# Mutating a Minibinder Against a Treponema Esterase

The target was an esterase from Treponema, possibly a single domain of it: MNEKKINLLYIHGFNGKSQGGTYVALKSLAEGFGINVLTHQFRELHTNVEKTQGEIERLCRDNDIRIIAGASLGGFYALQCRLPLKKIAINPCLLPSAEIPLLKNFDTGENVFVPESVIEKWRELERWLVVPNAFGIFGRQDDLFHNGAERNFKSMFDSLFKESSASVLVNGKHSLELDELRPGFFAAMEHFKIEGRVQN

The starting design was a 74-residue minibinder: HKYPKDITDEEANEVFRKLLKEFQRTVQKREEGKGDVTADIEEVRERLEALLAVVKNPDVRDTINFVLYLVKYA

A model of the two together, with the target as the first chain:
């Protein structure tokens, strides 16, 4: 009898692509664990919180998702998901209401516009990050947040979730390459007790 | 309230975690309609500021400032 593949939903970050570099790396790493990686191009991550949350929940139910993984702003949404899923947060933005409006649009160089209603909703959610079964992967040289300092949200993540979650620090910046993500992903698999699989 | 000027990072994180739990419990009480928590939130803010005044490690300071931000908008 073939073991059923585990479905993982990947949530890209602000101004990201669903099939960008993190997705490709994650898909490659997940293959060795019998994990199928699904993704979706979210269009309103920073403009409509409720619609984004609704899309995530629908995708999770429709595809029997067992693991949700997100990068940056997508990591915030993965941690916020109220379904009883295993959660992987990759350089998550734990304080999007403060950090996202300070970012620059990669194509234009202008500050990101975030509607006030989204800011207010993010502030509400930020107080209530309830996250059983979460694993954080943090780049040691991440310099996107904290006014460009090489610091990340690992200390806050650990403080918020000490009794229900774990995290690791890997070498890398905000966008982790395959070889940088690998030790973090393997640590997440070990934490969740998901064993590597032999290809049939 | 004052904390030792030579507080270690481990000691500061321990204090911080207790204050964070107190803050979350206090906000939970308010969300459940079980009382006015204004003074309790202000006490947490004051103790976090006092802790921040003695902590030097940037990562620990960032963690404290994160919760001060949450308290400001609570």
């Amino acid at each position: 009898m073939n073991e059923k593949k585990i479905n993982l939903l990947y949530i890209h970050g602000f101004n990201g692509k669903s099939q960008g570099g993190t997705y490709v790396a994650l898909k490659s790493l997940a293959e060795g664990f019998g994990i199928n990686v699904l993704t979706h191009q979210f269009r309103e991550l920073h403009t409509n919180v409720e619609k984004t949350q609704g899309e995530i929940e629908r995708l999770c139910r429709d595809n029997d998702i067992r693991i949700i993984a997100g990068a940056s702003l997508g990591g915030f949404y993965a941690l916020q998901c109220r379904l009883p899923l295993k959660k992987i947060a990759i350089n998550p933005c734990l304080l999007p209401s403060a950090e996202i409006p300070l970012l620059k649009n990669f194509d234009t160089g202008e500050n990101v516009f975030v509607p006030e209603s989204v800011i207010e909703k993010w502030r509400e959610l930020e107080r209530w990050l309830v996250v059983p079964n979460a694993f954080g992967i943090f780049g040691r040289q991440d310099d996107l947040f904290h006014n460009g300092a090489e610091r990340n949200f690992k200390s806050m993540f650990d403080s918020l979730f000490k009794e229900s979650s774990a995290s690791v620090l890997v070498n890398g910046k905000h966008s982790l390459e395959l070889d940088e993500l690998r030790p973090g992903f393997f640590a997440a698999m070990e934490h969740f007790k998901i064993e590597g699989r032999v290809q049939n | 309230h004052k904390y030792p000027k030579d507080i270690t990072d481990e000691e500061a994180n321990e204090v911080f975690r207790k204050l964070l739990k107190e803050f979350q419990r206090t906000v939970q009480k308010r969300e459940e309609g079980k009382g006015d928590v204004t003074a309790d939130i202000e006490e947490v803010r004051e103790r976090l500021e006092a802790l921040l005044a003695v902590v030097k490690n940037p990562d620990v300071r960032d963690t404290i400032n994160f919760v001060l931000y949450l308290v400001k908008y609570a």

The site combined the target's helical residues, including Arg123, Arg127, Trp128, Met156 and Ser159, with loop residues such as Leu95 and Arg151. The binder faced it mainly with helices 1 and 3. All structures and binding changes here were computed, not measured. Each step mutated the best design so far, called the incumbent.

## Step 1: Tyr69Leu

Tyr69Leu, in helix 3, was predicted to be an affinity-reducing change. The tyrosine had rested against the target's Leu95 and Ala98 and hydrogen-bonded to Ser97 and Arg123. Leucine has neither ring nor hydroxyl, and the variant could not be docked reliably, so which loss mattered remained open. The incumbent stayed.

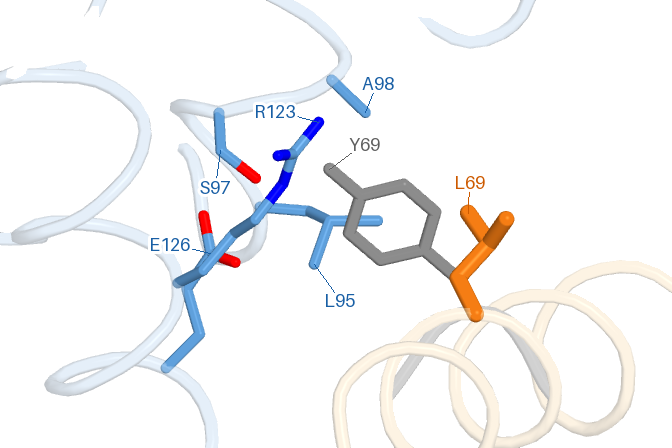
Tyr69Leu laid onto the earlier pose near the target's Leu95, Ser97, Ala98 and Arg123, with the old side chain gray, the new orange and target residues blue. In every panel, a dashed line is a polar contact in that particular model; some don't hold up in repeat predictions, and the text doesn't count them.

## Step 2: Gln28Thr

Gln28Thr in helix 1 against the incumbent was a tie in predicted binding. Glutamine had leaned on the target's Trp128, which the shorter threonine only grazed, and the binder's Thr63 lost touch with Met156. The glutamine's contact apparently contributed little. The mutation was not kept.

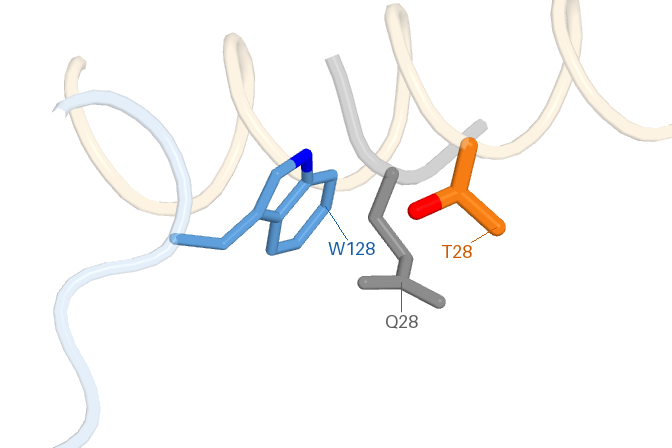
Gln28Thr beside the target's Trp128.

## Step 3: Phe16Arg

Phe16Arg, in helix 1, left the binder's modelled hold on the target far tighter. Phenylalanine had lain against the target's Ser159, whereas arginine hydrogen-bonded to it, so a polar partner may have suited this hydroxyl better. Elsewhere, the binder's Thr63 gained contact with Ser155 and its Leu20 left Leu160. The variant became the incumbent.

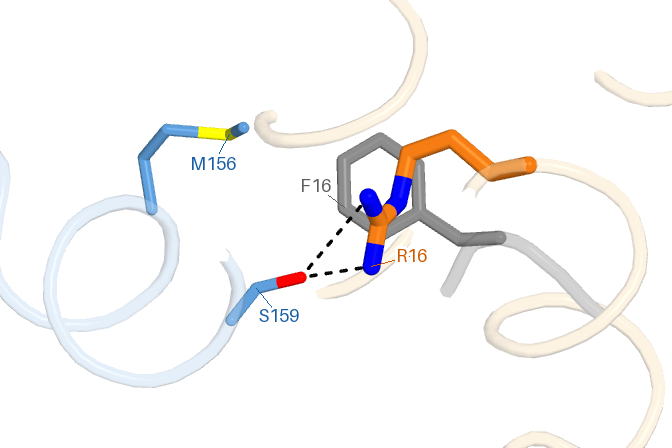
Phe16Arg with the target's Met156 and Ser159.

## Step 4: Glu31Arg/Leu70Asn

With Glu31Arg/Leu70Asn, computed affinity fell sharply. Glu31 in helix 1 had merely brushed the target's Arg127 and Trp128, while Leu70 in helix 3 had nestled against Glu126 and Arg127. No dependable pose emerged, and neither mutation could be singled out from this step. Both were discarded.

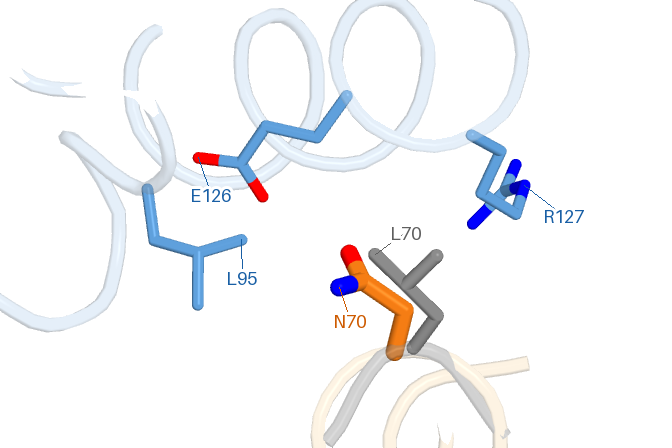
Leu70Asn laid onto the earlier pose near the target's Leu95, Glu126 and Arg127.

## Step 5: Asp62Ile

The Asp62Ile variant was predicted to bind much less tightly than the incumbent. The aspartate in helix 3 had formed a salt bridge with the target's Arg151. Isoleucine instead touched Ala149, Glu150, Asn152 and Met156, and the binder's Phe66 lost Phe153. The new packing seemingly could not replace the charge pair, and the incumbent stayed.

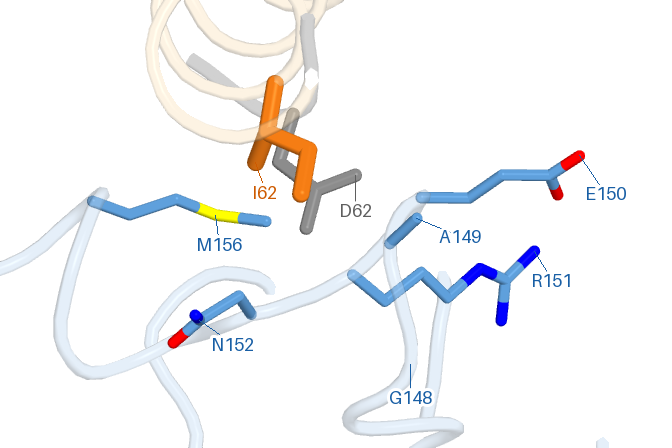
Asp62Ile with the target's loop around Arg151, and Met156.

## Step 6: Thr63Val

Thr63Val, in helix 3, was a strongly affinity-reducing change in the prediction. Valine, a threonine-sized residue without the hydroxyl, kept the contacts with the target's Ser155 and Met156 and added Ser159. The binder's Asp62 stopped packing against Arg151, but these shifts hardly explained so large a drop. Threonine was retained.

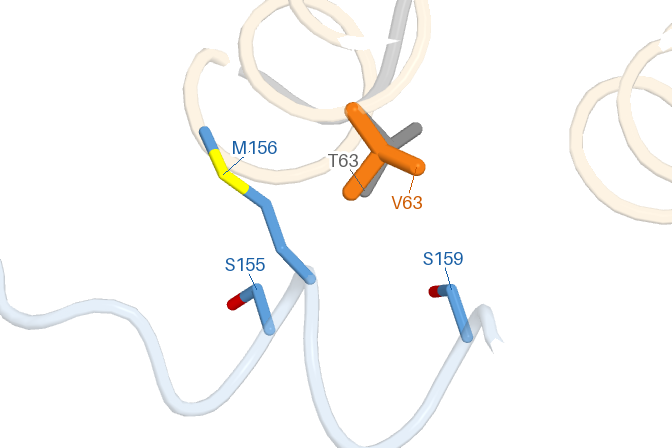
Thr63Val facing the target's Ser155, Met156 and Ser159.

## Step 7: Tyr73Met

Between Tyr73Met and the incumbent, the predicted advantage went heavily to the incumbent. Tyr73, in the binder's terminal loop, had lain against the target's Arg123; with methionine, the placement became uncertain. An aromatic face is a good partner for arginine, and a flexible thioether was probably a poor substitute. Tyrosine stayed.

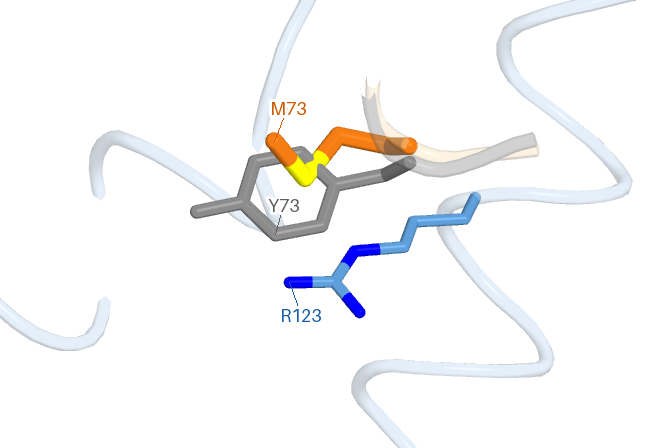
Tyr73Met beside the target's Arg123.

## Step 8: Gln28Arg/Ala74Pro

Gln28Arg/Ala74Pro tightened the computed hold on the target. In the incumbent, Gln28 only skimmed the target's Trp128, whereas arginine settled against it, plausibly because a long cationic side chain suits an indole ring. The terminal residue 74 grazed Arg127 both before and after. The binder's Asp59 gained a salt bridge with Arg151, while Phe66 lost Leu160 and Leu70 lost Arg127. Credit could not be divided between the mutations, and both were carried forward.

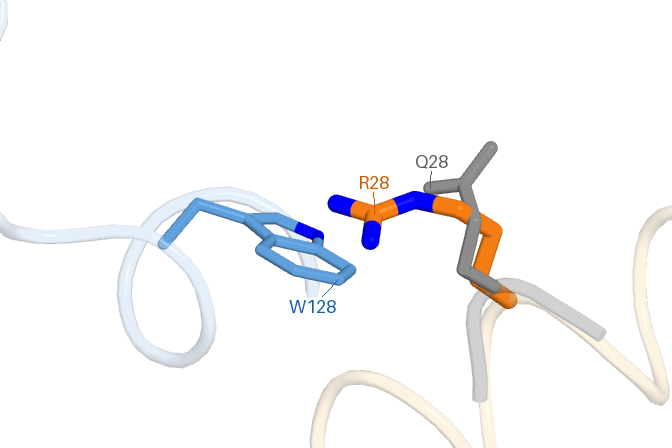
Gln28Arg next to the target's Trp128.

## Step 9: Asp62Tyr/Phe66Ile

For Asp62Tyr/Phe66Ile, predicted affinity decreased greatly, and no trustworthy pose was found. The pair removed from helix 3 both the charge partner of the target's Arg151 and the ring that had sat among Leu94, Leu95, Phe153 and Met156. Either loss might have sufficed. Neither mutation was kept.

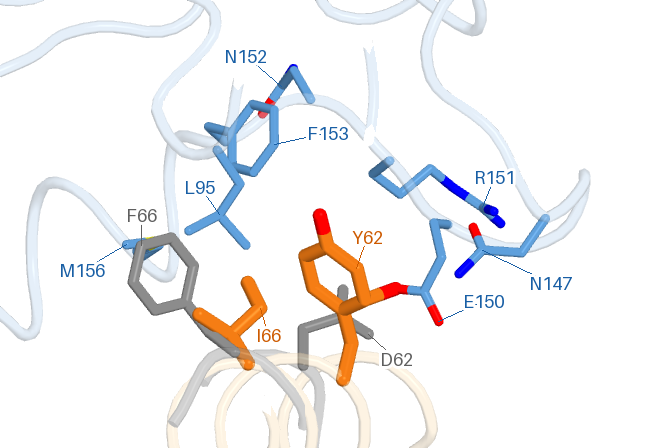
Asp62Tyr/Phe66Ile near the target's Leu95, Arg151, Phe153 and Met156.

## Step 10: Phe66Val

Taken alone, Phe66Val was expected to bind far less tightly than the incumbent. Valine still reached the target's Leu95 and Met156 but no longer Leu94 or Phe153, and the binder's Thr63 lost Met156. A small branched side chain probably underfilled this hydrophobic patch. Phenylalanine remained.

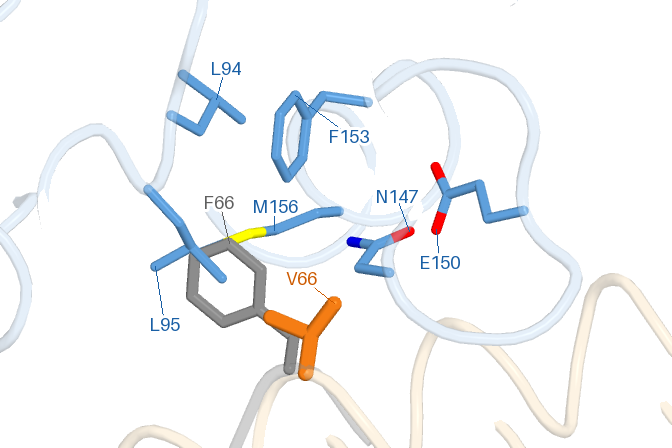
Phe66Val among the target's Leu94, Leu95, Phe153 and Met156.

## Step 11: Arg28Pro

Arg28Pro was modelled as a severely affinity-reducing change. It removed the arginine lying against the target's Trp128, and the complex had no convincing arrangement. Since threonine had been tolerated here earlier, the likelier cause was distortion of helix 1 by proline, which lacks a backbone amide hydrogen. Arginine stayed.

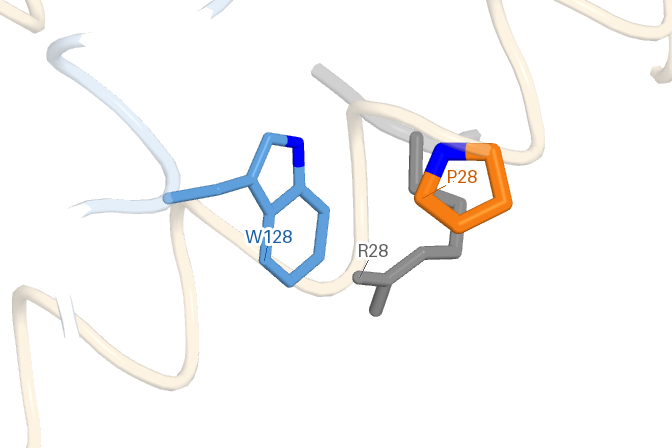
Arg28Pro beside the target's Trp128.

## Step 12: Gln24Arg

Between Gln24Arg in helix 1 and the incumbent, predicted binding favored the variant. Glutamine had touched the target's Trp128 and hydrogen-bonded to the backbone of Arg127. Arginine did the same and also bonded to the backbone of Leu129, presumably through its longer reach and additional donors.

The rest of the interface shifted too. The binder's Asp59 gained a hydrogen bond to Ser155, Asp62 met Met156, and Thr63 traded Met156 for Ser159. Phe66 lost Leu94, and Arg16 lost its bond to Ser159. The variant became the incumbent.

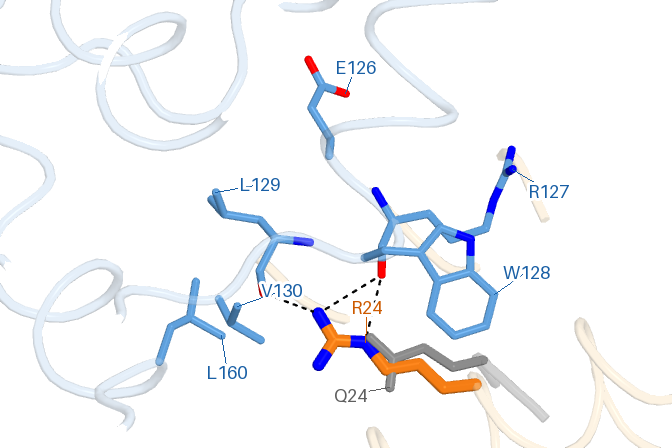
Gln24Arg with the target's Arg127, Trp128 and Leu129.

## Step 13: Leu70Gln

Leu70Gln left the predicted hold much looser. Leucine had contacted the target's Glu126 and Arg127, but glutamine kept only Arg127, although the binder's Phe66 regained Leu94. Those charged residues have aliphatic stems, which probably favored a nonpolar neighbor. Leucine was retained.

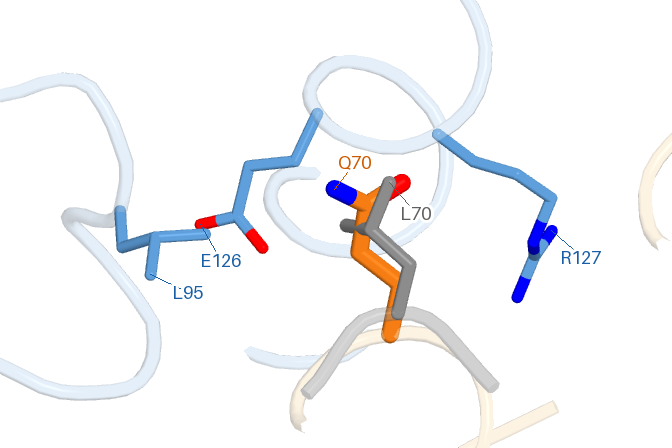
Leu70Gln near the target's Leu95, Glu126 and Arg127.

## Step 14: Glu31Arg

With Glu31Arg alone, computed affinity roughly matched the incumbent's. Glutamate had just brushed the target's Trp128. Arginine formed a salt bridge with Glu124 but also approached the like-charged Arg127, and the effects may have cancelled. This pointed to Leu70Asn as the main liability in step 4, although the background had since changed. The incumbent stayed.

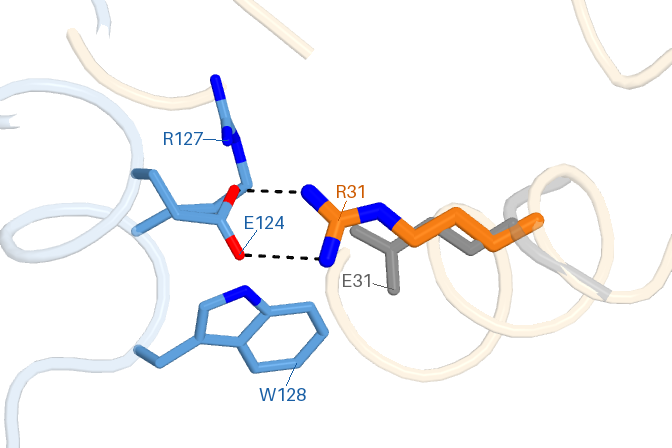
Glu31Arg with the target's Glu124, Arg127 and Trp128.

## Step 15: Tyr69Phe

The Tyr69Phe variant was predicted to bind about as tightly as the incumbent. Phenylalanine preserved the packing against the target's Leu95 and Ala98 while giving up the hydrogen bonds to Ser97 and the Ala98 backbone. Read alongside Tyr69Leu, this suggested that the ring mattered more than the hydroxyl. The mutation was not adopted.

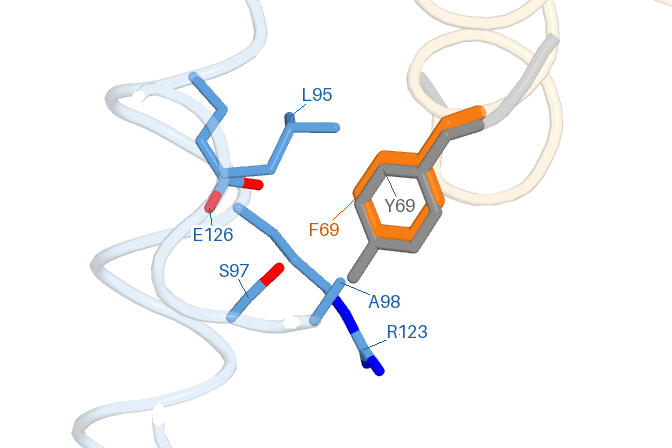
Tyr69Phe near the target's Leu95, Ser97 and Ala98.

## The final design

The best design carried Phe16Arg/Gln24Arg/Gln28Arg/Ala74Pro. It had a confidently modelled interface and was predicted to bind far better than the start.

Its sequence was: HKYPKDITDEEANEVRRKLLKEFRRTVRKREEGKGDVTADIEEVRERLEALLAVVKNPDVRDTINFVLYLVKYP

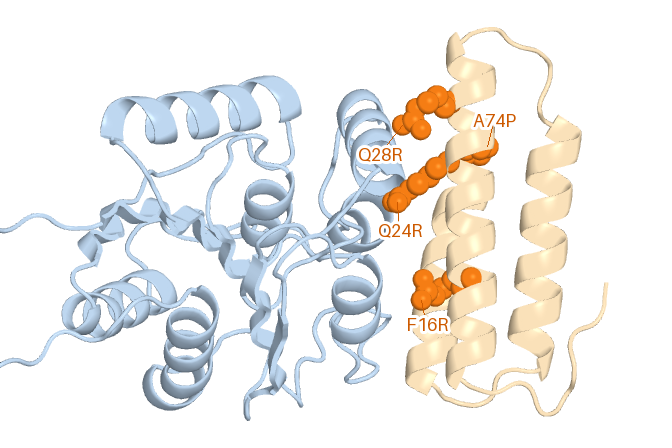
The final complex, with the target pale blue, the binder pale orange and the mutated side chains as orange spheres.

## What the target wants

In and just after binder helix 3, the predictions favored aromatic rings: Phe66 against the target's Leu95, Met156 and Leu160, tyrosine or phenylalanine at 69 over Leu95 and Ala98, and Tyr73 against Arg123. They also favored an acidic Asp62 opposite Arg151, Thr63 beside Ser155 and Ser159, and a nonpolar Leu70 against Glu126 and Arg127.

In binder helix 1, they favored Arg24 reaching the target's backbone around Trp128, and Arg28 against that ring, though its gain came only together with Pro74. Arginine was also preferred to phenylalanine at 16, even though its hydrogen bond did not persist.

They disfavored replacing the interface rings with nonaromatic side chains, removing the charge at 62, and placing valine at 63, an amide at 70 or proline at 28.